Researcher: A lysine sits on a target loop, just ahead of two aspartates, at the site this nanobody faces. The target is a DUF4258 domain-containing protein from Nocardia.

Target sequence: MGRGGDGPPGTKVGPAATDADREALIHELQQAGVKFDPDKLVRIGRNADGKIIFLEQGNPRAGLQHVLSHANDFANKGIPENEIADVVMKAVTQGERVGVSGRDRPIYQIMHNGTLIRVAVTVGSNGFIVGANPVS

Starting nanobody: QVKLQQSGGGLVQPGGSLRLSCAASESIFDFLQMGWYRQAPGNQRELVATIGSRGRAFYADSVKGRFTISRDNAKNTVYLQMNNLEPGDTAVYYCNLALHGYDGGPPDYWGQGTQVTVSS

Modelled complex:
């Protein structure tokens, strides 16, 4: 019960670090009636407000497939395609909010491989990551 | 536009079994979530079970261990096997298919509803 640091599975801020944390967050989404495919879930985590944020494989309009339409932009910032999902999840769960891009897409700042990176991310009201792109 | 045709249901004694089916007019391969909901008179519609694209199921606590959801993508059909039925399971059951989980996307598809009545 009173172990220091982490608390029960699925309560830590940040991307899920263990299978137990991932499964606890999936269960919480399912109990809340959030519509997603647990079999196509790419990443899941909790932000500082306690909200579950998740990235699904998606389609051309939303999710990882949509985010990857910006793969060249990420590459120009030194982020190879296979790291994009982790960068986006870290940004929305642990990043510092530093501005707004366009109409109302929050911009987050994180340290990635020793470099300060800014990423604009749109998250739906249910925690679904709709899209993301790097910014200056 | 996808149309959902539900079948199954009816009157059954406590402890009995029923199997609900929900057939889609188009391929269900692209749906990210399929599920069953139920609504008793005077209550809000409540979740019963969901199933993901590779068969990962979730059940409401009230039906866990008694109900089984399954999908057959080749037949464009989702099923709900209901065993050990109780009077509290009496409701109209609705099948639900969703293409996405984000705001502003197309609405879910719903079946027409199937009455299940459990009475002694």

Numbering runs sequentially along each chain, with no antibody scheme applied.

Modeller: All the structures and outcomes here are computed, and none has been confirmed by experiment.

Researcher: Binder Gln33 grazes target Val34 to Phe36, while Ser53 and Gly101 hydrogen-bond to target Asp37 and Asn126, respectively. Say what Q33M, S53F and G101E do to the interaction.

Modeller: They are predicted to loosen it greatly. Binder Met33, Phe53 and Glu101 all find packing, but the serine's side-chain bond to target Asp37 disappears. That loss may matter, though this candidate cannot separate the replacements.

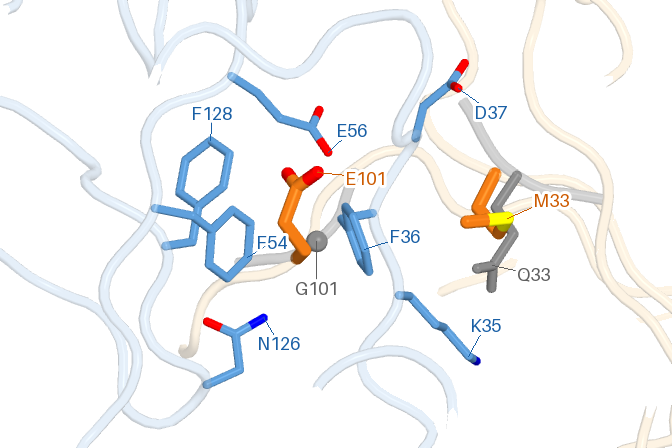
G101E and Q33M near target Lys35, Phe36 and Phe128, with old side chains gray, new ones orange and target residues blue. Each close-up shows one of several predicted models, with close polar atoms joined by dashes; the description keeps to bonds found in a majority of the models.

Researcher: Binder Leu32 rests against target Phe36 and Asp37, and Phe58 against the target helix at His27, Gln30 and Gln31. Would L32V with F58M help or hurt?

Modeller: Hurt, by the prediction. Val32 keeps its contacts and adds a backbone bond to target Asp37, but Met58 retains only Gln30. A flat ring may cover that helix better.

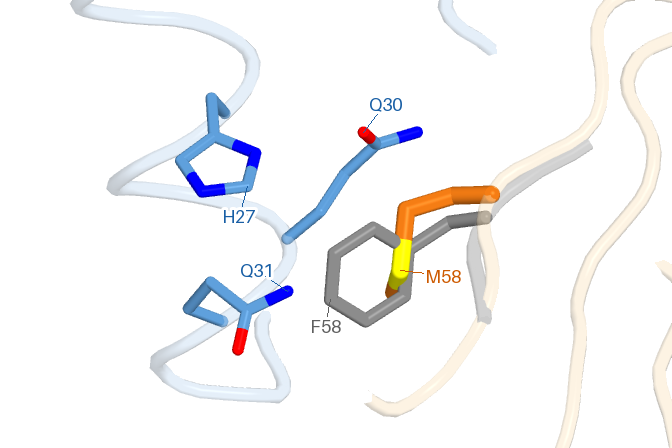
F58M beside target His27, Gln30 and Gln31.

Researcher: In CDR3, His100 brushes target Lys35, and Tyr102 lies against target Ala62, Phe128 and Val130. Where does H100R with Y102Q land relative to the template, our best design so far?

Modeller: Above it in the prediction, so both carry forward. Arg100 forms a salt bridge with target Glu56, bonds to the Lys35 backbone and lies against Phe128. Gln102 hydrogen-bonds to target Arg61. Together these pairings apparently outweigh the tyrosine's packing and lost bonds to target Ser125 and Asn126.

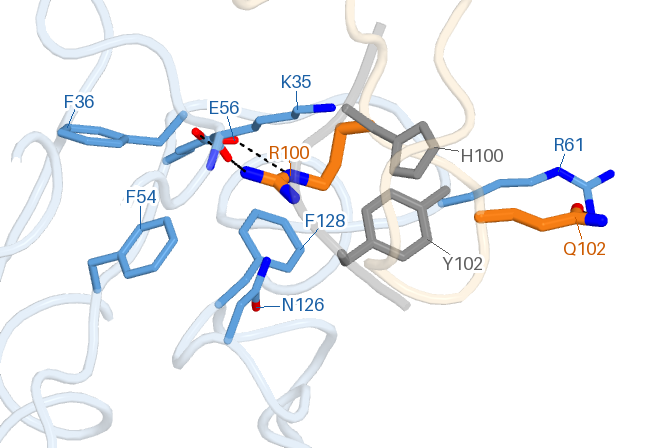
H100R and Y102Q with target Lys35, Glu56, Arg61 and Phe128.

Researcher: Binder Gly101 just reaches target Ala62. What does G101T do to the interaction?

Modeller: It loosens the modelled interaction. Thr101 finds no lasting contact, and neighbouring Gln102 loses its packing against target Arg61, perhaps through a small loop adjustment.

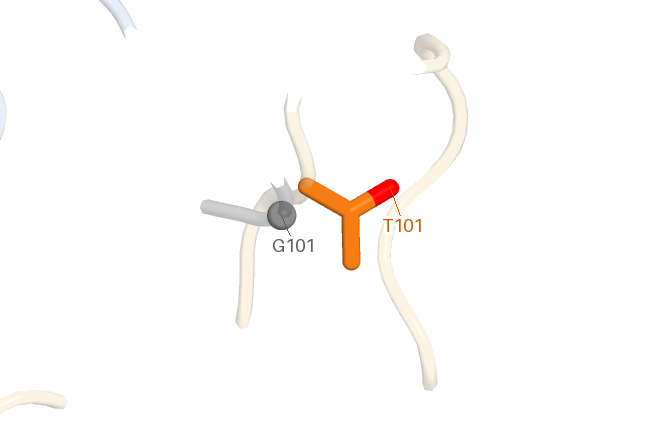
G101T, with no target residue near enough to draw.

Researcher: Binder Pro106, in CDR3, has no lasting target contact. Would P106T help or hurt?

Modeller: It is predicted to help, and joins the template. Thr106 settles against target Lys35. Removing proline's backbone constraint may let the loop meet the lysine's long hydrocarbon stem.

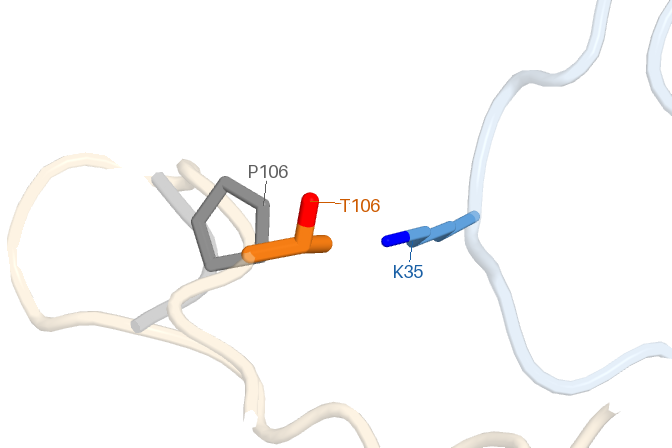
P106T beside target Lys35.

Researcher: Binder Gly104 makes a backbone hydrogen bond with target Asn126. Where does G104S land?

Modeller: Far below the template, as computed. That bond disappears, along with contacts from binder Asn96 and Thr106 to target Lys35. Glycine may permit a loop shape that serine disfavors.

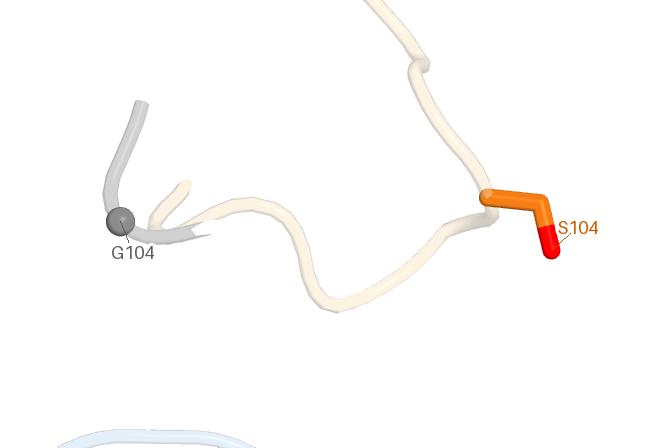
G104S, with the old binder laid onto the new pose and no target residue near enough to draw.

Researcher: Binder Gln33 now touches target Lys35 and bonds to the Phe36 backbone, binder Met34 has no stable contact, and Gly104 holds target Asn126. Say what Q33I, M34L and G104S do.

Modeller: They loosen the predicted interaction. Ile33 touches target Phe36 but cannot make glutamine's hydrogen bond, while Leu34 and Ser104 find no steady partner. Binder Arg100 also loses its salt bridge. G104S hurts alone, so the other replacements' effects remain unclear.

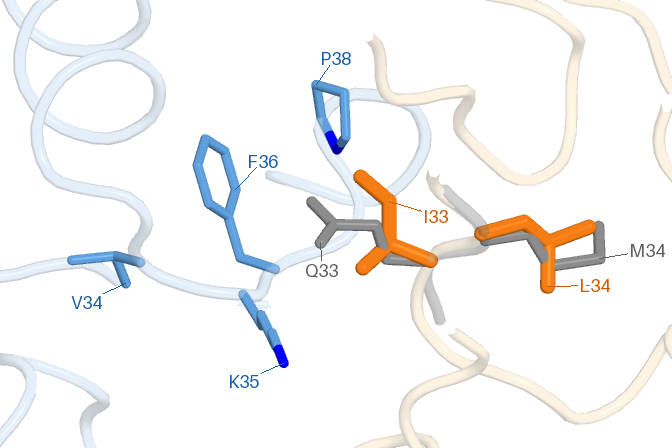
Q33I and M34L near target Lys35 and Phe36.

Researcher: Binder Ser53 bonds to target Asp37 and Asp39, and Gly104 to target Asn126. Would S53T with G104S help or hurt?

Modeller: Hurt badly, in the prediction. Thr53 keeps its bonds to target Asp37 but not Asp39, Ser104 again loses contact, and binder Leu32 and Gln33 lose packing. Removing the glycine could account for the drop.

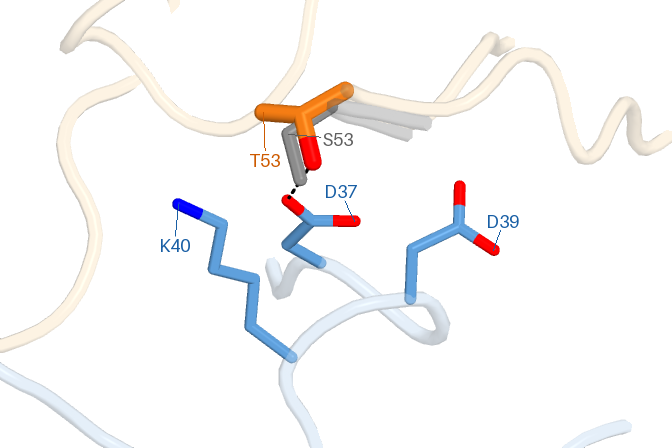
S53T beside target Asp37, Asp39 and Lys40.

Researcher: Binder Phe58 covers target His27, Gln30 and Gln31. Where does F58Y land?

Modeller: On par in the prediction, so the template keeps phenylalanine. Tyrosine covers the same residues, suggesting that the ring does the work and the hydroxyl adds little.

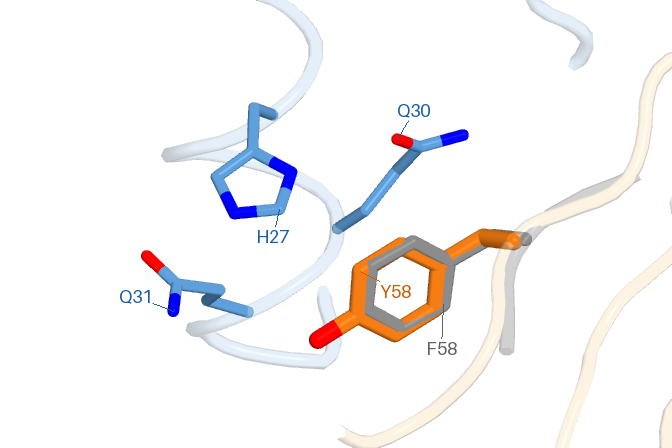
F58Y beside target His27, Gln30 and Gln31.

Researcher: Binder Arg56 pairs with target Glu23 and touches Ile26, Pro38 and Asp39. Binder Gln33 meets target Lys35 and Phe36, and Phe58 meets the helix. What do Q33W, R56E and F58I do?

Modeller: They greatly loosen the computed interaction, leaving no reliable pose from which to read contacts. Added bulk, negative charge near target Glu23 and Asp39, and a missing ring at the helix are all possible causes.

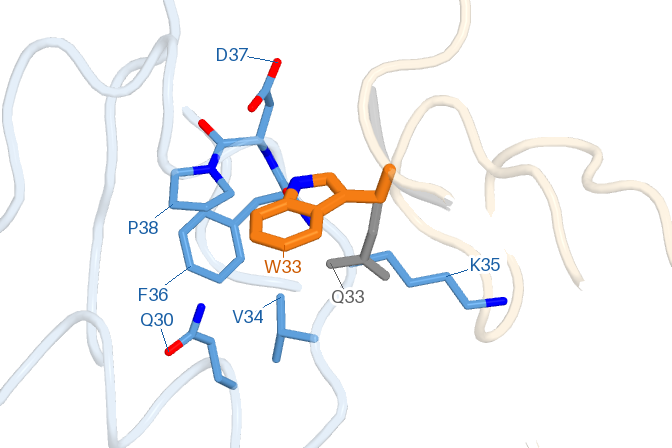
Q33W laid onto the earlier design's pose, near target Val34, Lys35 and Phe36.

Researcher: Binder Ser53 sits in CDR2, bonded to target Asp37 and Asp39. Would S53K help or hurt?

Modeller: The prediction says hurt. Despite its complementary charge, Lys53 only skims target Asp37, and binder Gly55 and Arg56 lose their backbone bonds to target Asp39. This spot seems to suit a short hydrogen-bonding side chain.

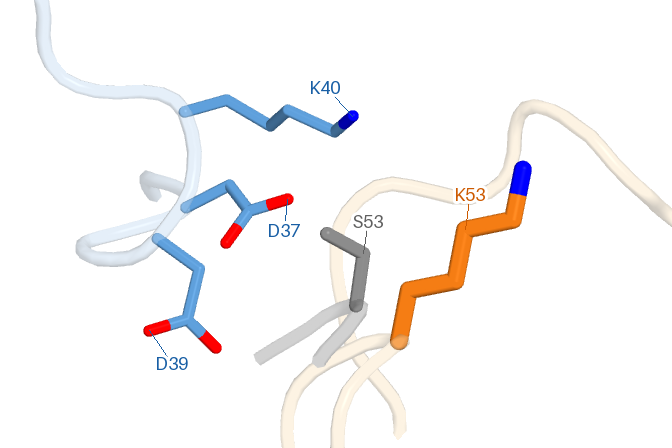
S53K near target Asp37, Asp39 and Lys40.

Researcher: Binder Leu32 touches target Lys35 and Phe36, Gly52 skims target Asp37 to Asp39, and Arg100 engages target Lys35, Glu56 and Phe128. Where does a candidate with L32E, G52V and R100K land?

Modeller: Far below the template, as modelled. Lys100 keeps the salt bridge, but Glu32 puts negative charge near target Glu56. Val52 presses against target Asp37, and binder Ser53 loses its hydrogen bonds. Repulsion and a disturbed CDR2 could both contribute.

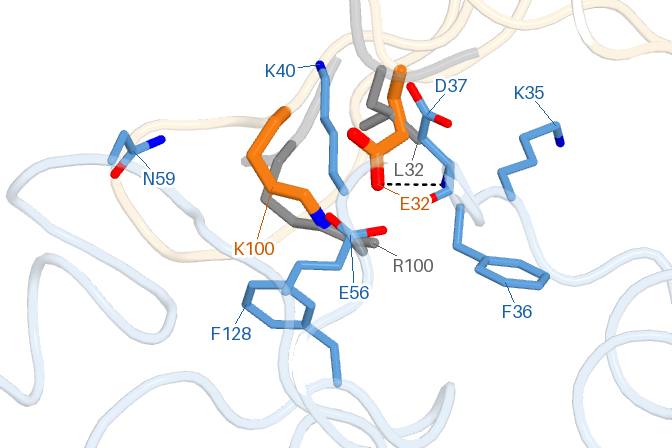
R100K and L32E with target Lys35, Asp37, Glu56 and Phe128.

Researcher: With binder Leu32 on target Lys35 and Phe36, and Gly101 brushing target Ala62, say what L32I and G101L do.

Modeller: Nothing notable; the predicted interaction holds, and the template stays. Ile32 keeps target Phe36, and Leu101 still only brushes Ala62. Binder position 101 can therefore take a side chain, so bulk alone does not explain the threonine result.

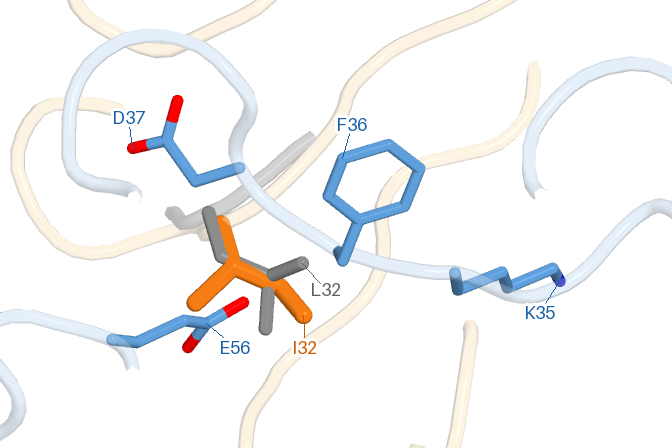
L32I near target Lys35 and Phe36.

Researcher: Would F58R help or hurt, replacing the binder's ring on target His27, Gln30 and Gln31?

Modeller: It is expected to hurt greatly. Arg58 gains a salt bridge to target Glu23 and a hydrogen bond to Gln30, but the pose shifts and binder Arg56 leaves target Ile26. The new polar contacts apparently cannot replace aromatic packing.

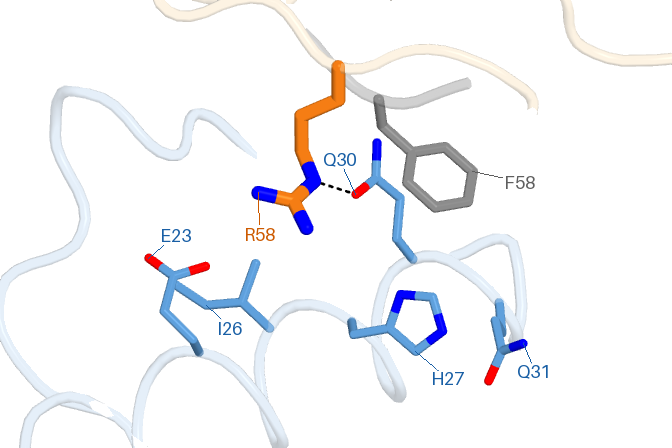
F58R with target Glu23, Ile26, His27 and Gln30.

Researcher: In CDR2, Gly52 skims target Asp37 to Asp39, Arg54 holds target Asp39, and Arg56 contacts target Glu23, Ile26, Pro38 and Asp39. Where do G52Y, R54Q and R56S land together?

Modeller: Above the template in the prediction, and all three carry forward. Tyr52 lies along target Asp37, Pro38 and Asp39 and hydrogen-bonds to Gln30. Gln54 keeps its predecessor's contacts, and Ser56 adds a side-chain bond to target Asp39. A closer fit may offset losing the Glu23 salt bridge and binder Ser53's backbone bonds, though no replacement earns the credit alone.

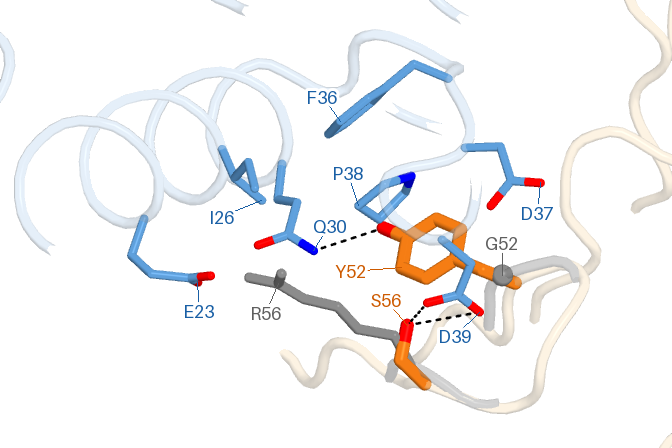
R56S and G52Y with target Glu23, Gln30, Asp37, Pro38 and Asp39.

Researcher: Binder Ser53 bonds to target Asp37, Ser56 to target Asp39, and Arg100 meets target Glu56 and Phe128. What do S53T, S56R and R100H do?

Modeller: They sharply loosen the modelled interaction. Thr53 keeps its bond and Arg56 pairs with target Glu23 and Asp39, but His100 lacks the bridge to target Glu56, and binder Gly55 loses its backbone bond. Those losses plausibly dominate.

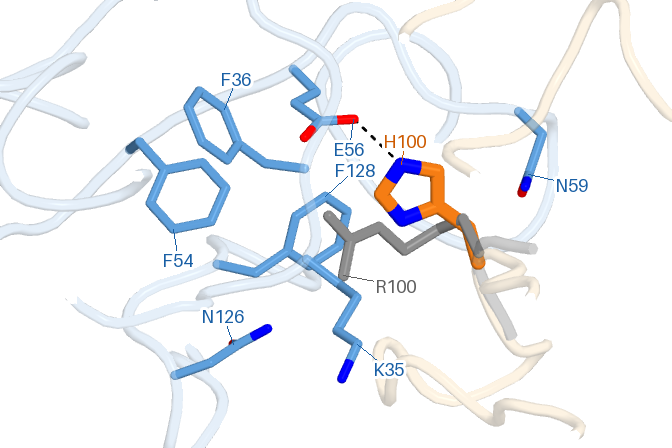
R100H near target Lys35, Glu56 and Phe128.

Researcher: Binder Tyr52 spans target Gln30 and Asp37 to Asp39, Phe58 covers target Gln30 and Gln31, and Asn96 grazes target Lys35. Would Y52D, F58V and N96T help or hurt?

Modeller: Hurt severely, by the prediction, and no dependable pose emerges. Removing two rings while placing an acid near the target's aspartates is a plausible cause, but there are no contacts to confirm it.

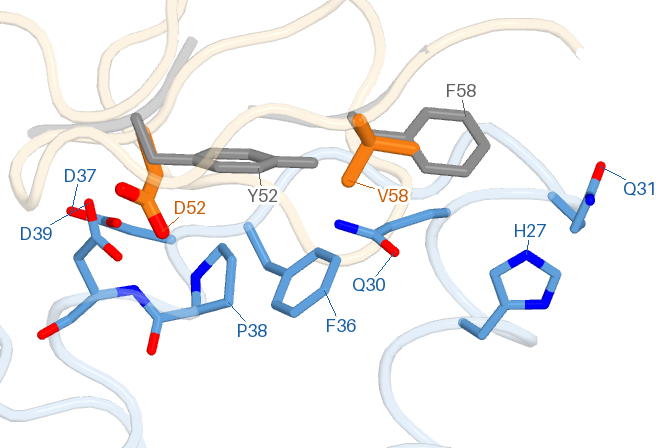
Y52D and F58V laid onto the earlier design's pose, near target Gln30, Gln31, Asp37 and Asp39.

Researcher: Binder Leu32 now lies along target Lys35, Phe36 and Asp37. Where does L32Y land?

Modeller: Far below the template, as computed. Tyr32 touches the same residues, but binder Gln102 and Gly104 lose their bonds to target Arg61 and Asn126. The larger side chain may unsettle CDR3 indirectly.

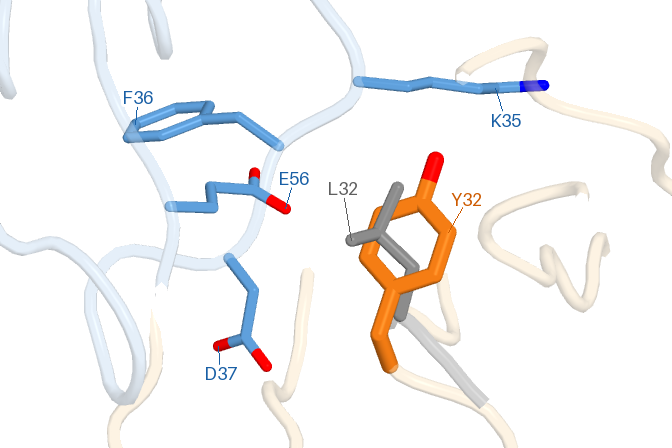
L32Y beside target Lys35, Phe36, Asp37 and Glu56.

Researcher: Which design is best overall?

Modeller: The one carrying G52Y, R54Q, R56S, H100R, Y102Q and P106T. It is predicted to be far better than the start, with a confidently modelled interface.

Its sequence: QVKLQQSGGGLVQPGGSLRLSCAASESIFDFLQMGWYRQAPGNQRELVATIYSQGSAFYADSVKGRFTISRDNAKNTVYLQMNNLEPGDTAVYYCNLALRGQDGGTPDYWGQGTQVTVSS

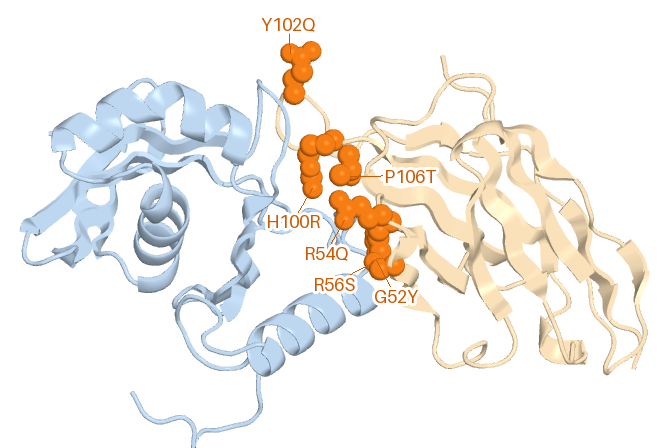
The final complex, with the target pale blue, the binder pale orange and side chains that differ from the start as orange spheres.

Researcher: What does this target want from a binder?

Modeller: The predictions favor a close fit around the target loop from Lys35 to Asp39. Binder Leu32, Gln33, Thr106 and Asp108 surround the lysine, with Asp108 supplying a salt bridge and position 32 suiting a medium aliphatic side chain. The target's aspartates take hydrogen bonds from binder positions 53 to 56, through backbone groups and short hydroxyl side chains, with Tyr52 lying alongside.

Around that core, they favor an aromatic ring at binder position 58 against the helix, Arg100 and Gln102 together facing target Glu56 and Arg61, and glycine at 104. They disfavor serine at 104, threonine at 101, tyrosine at 32, and long basic side chains at 53 or 58. Acids near the target's own acids also look unfavorable, though that evidence comes only from combined replacements.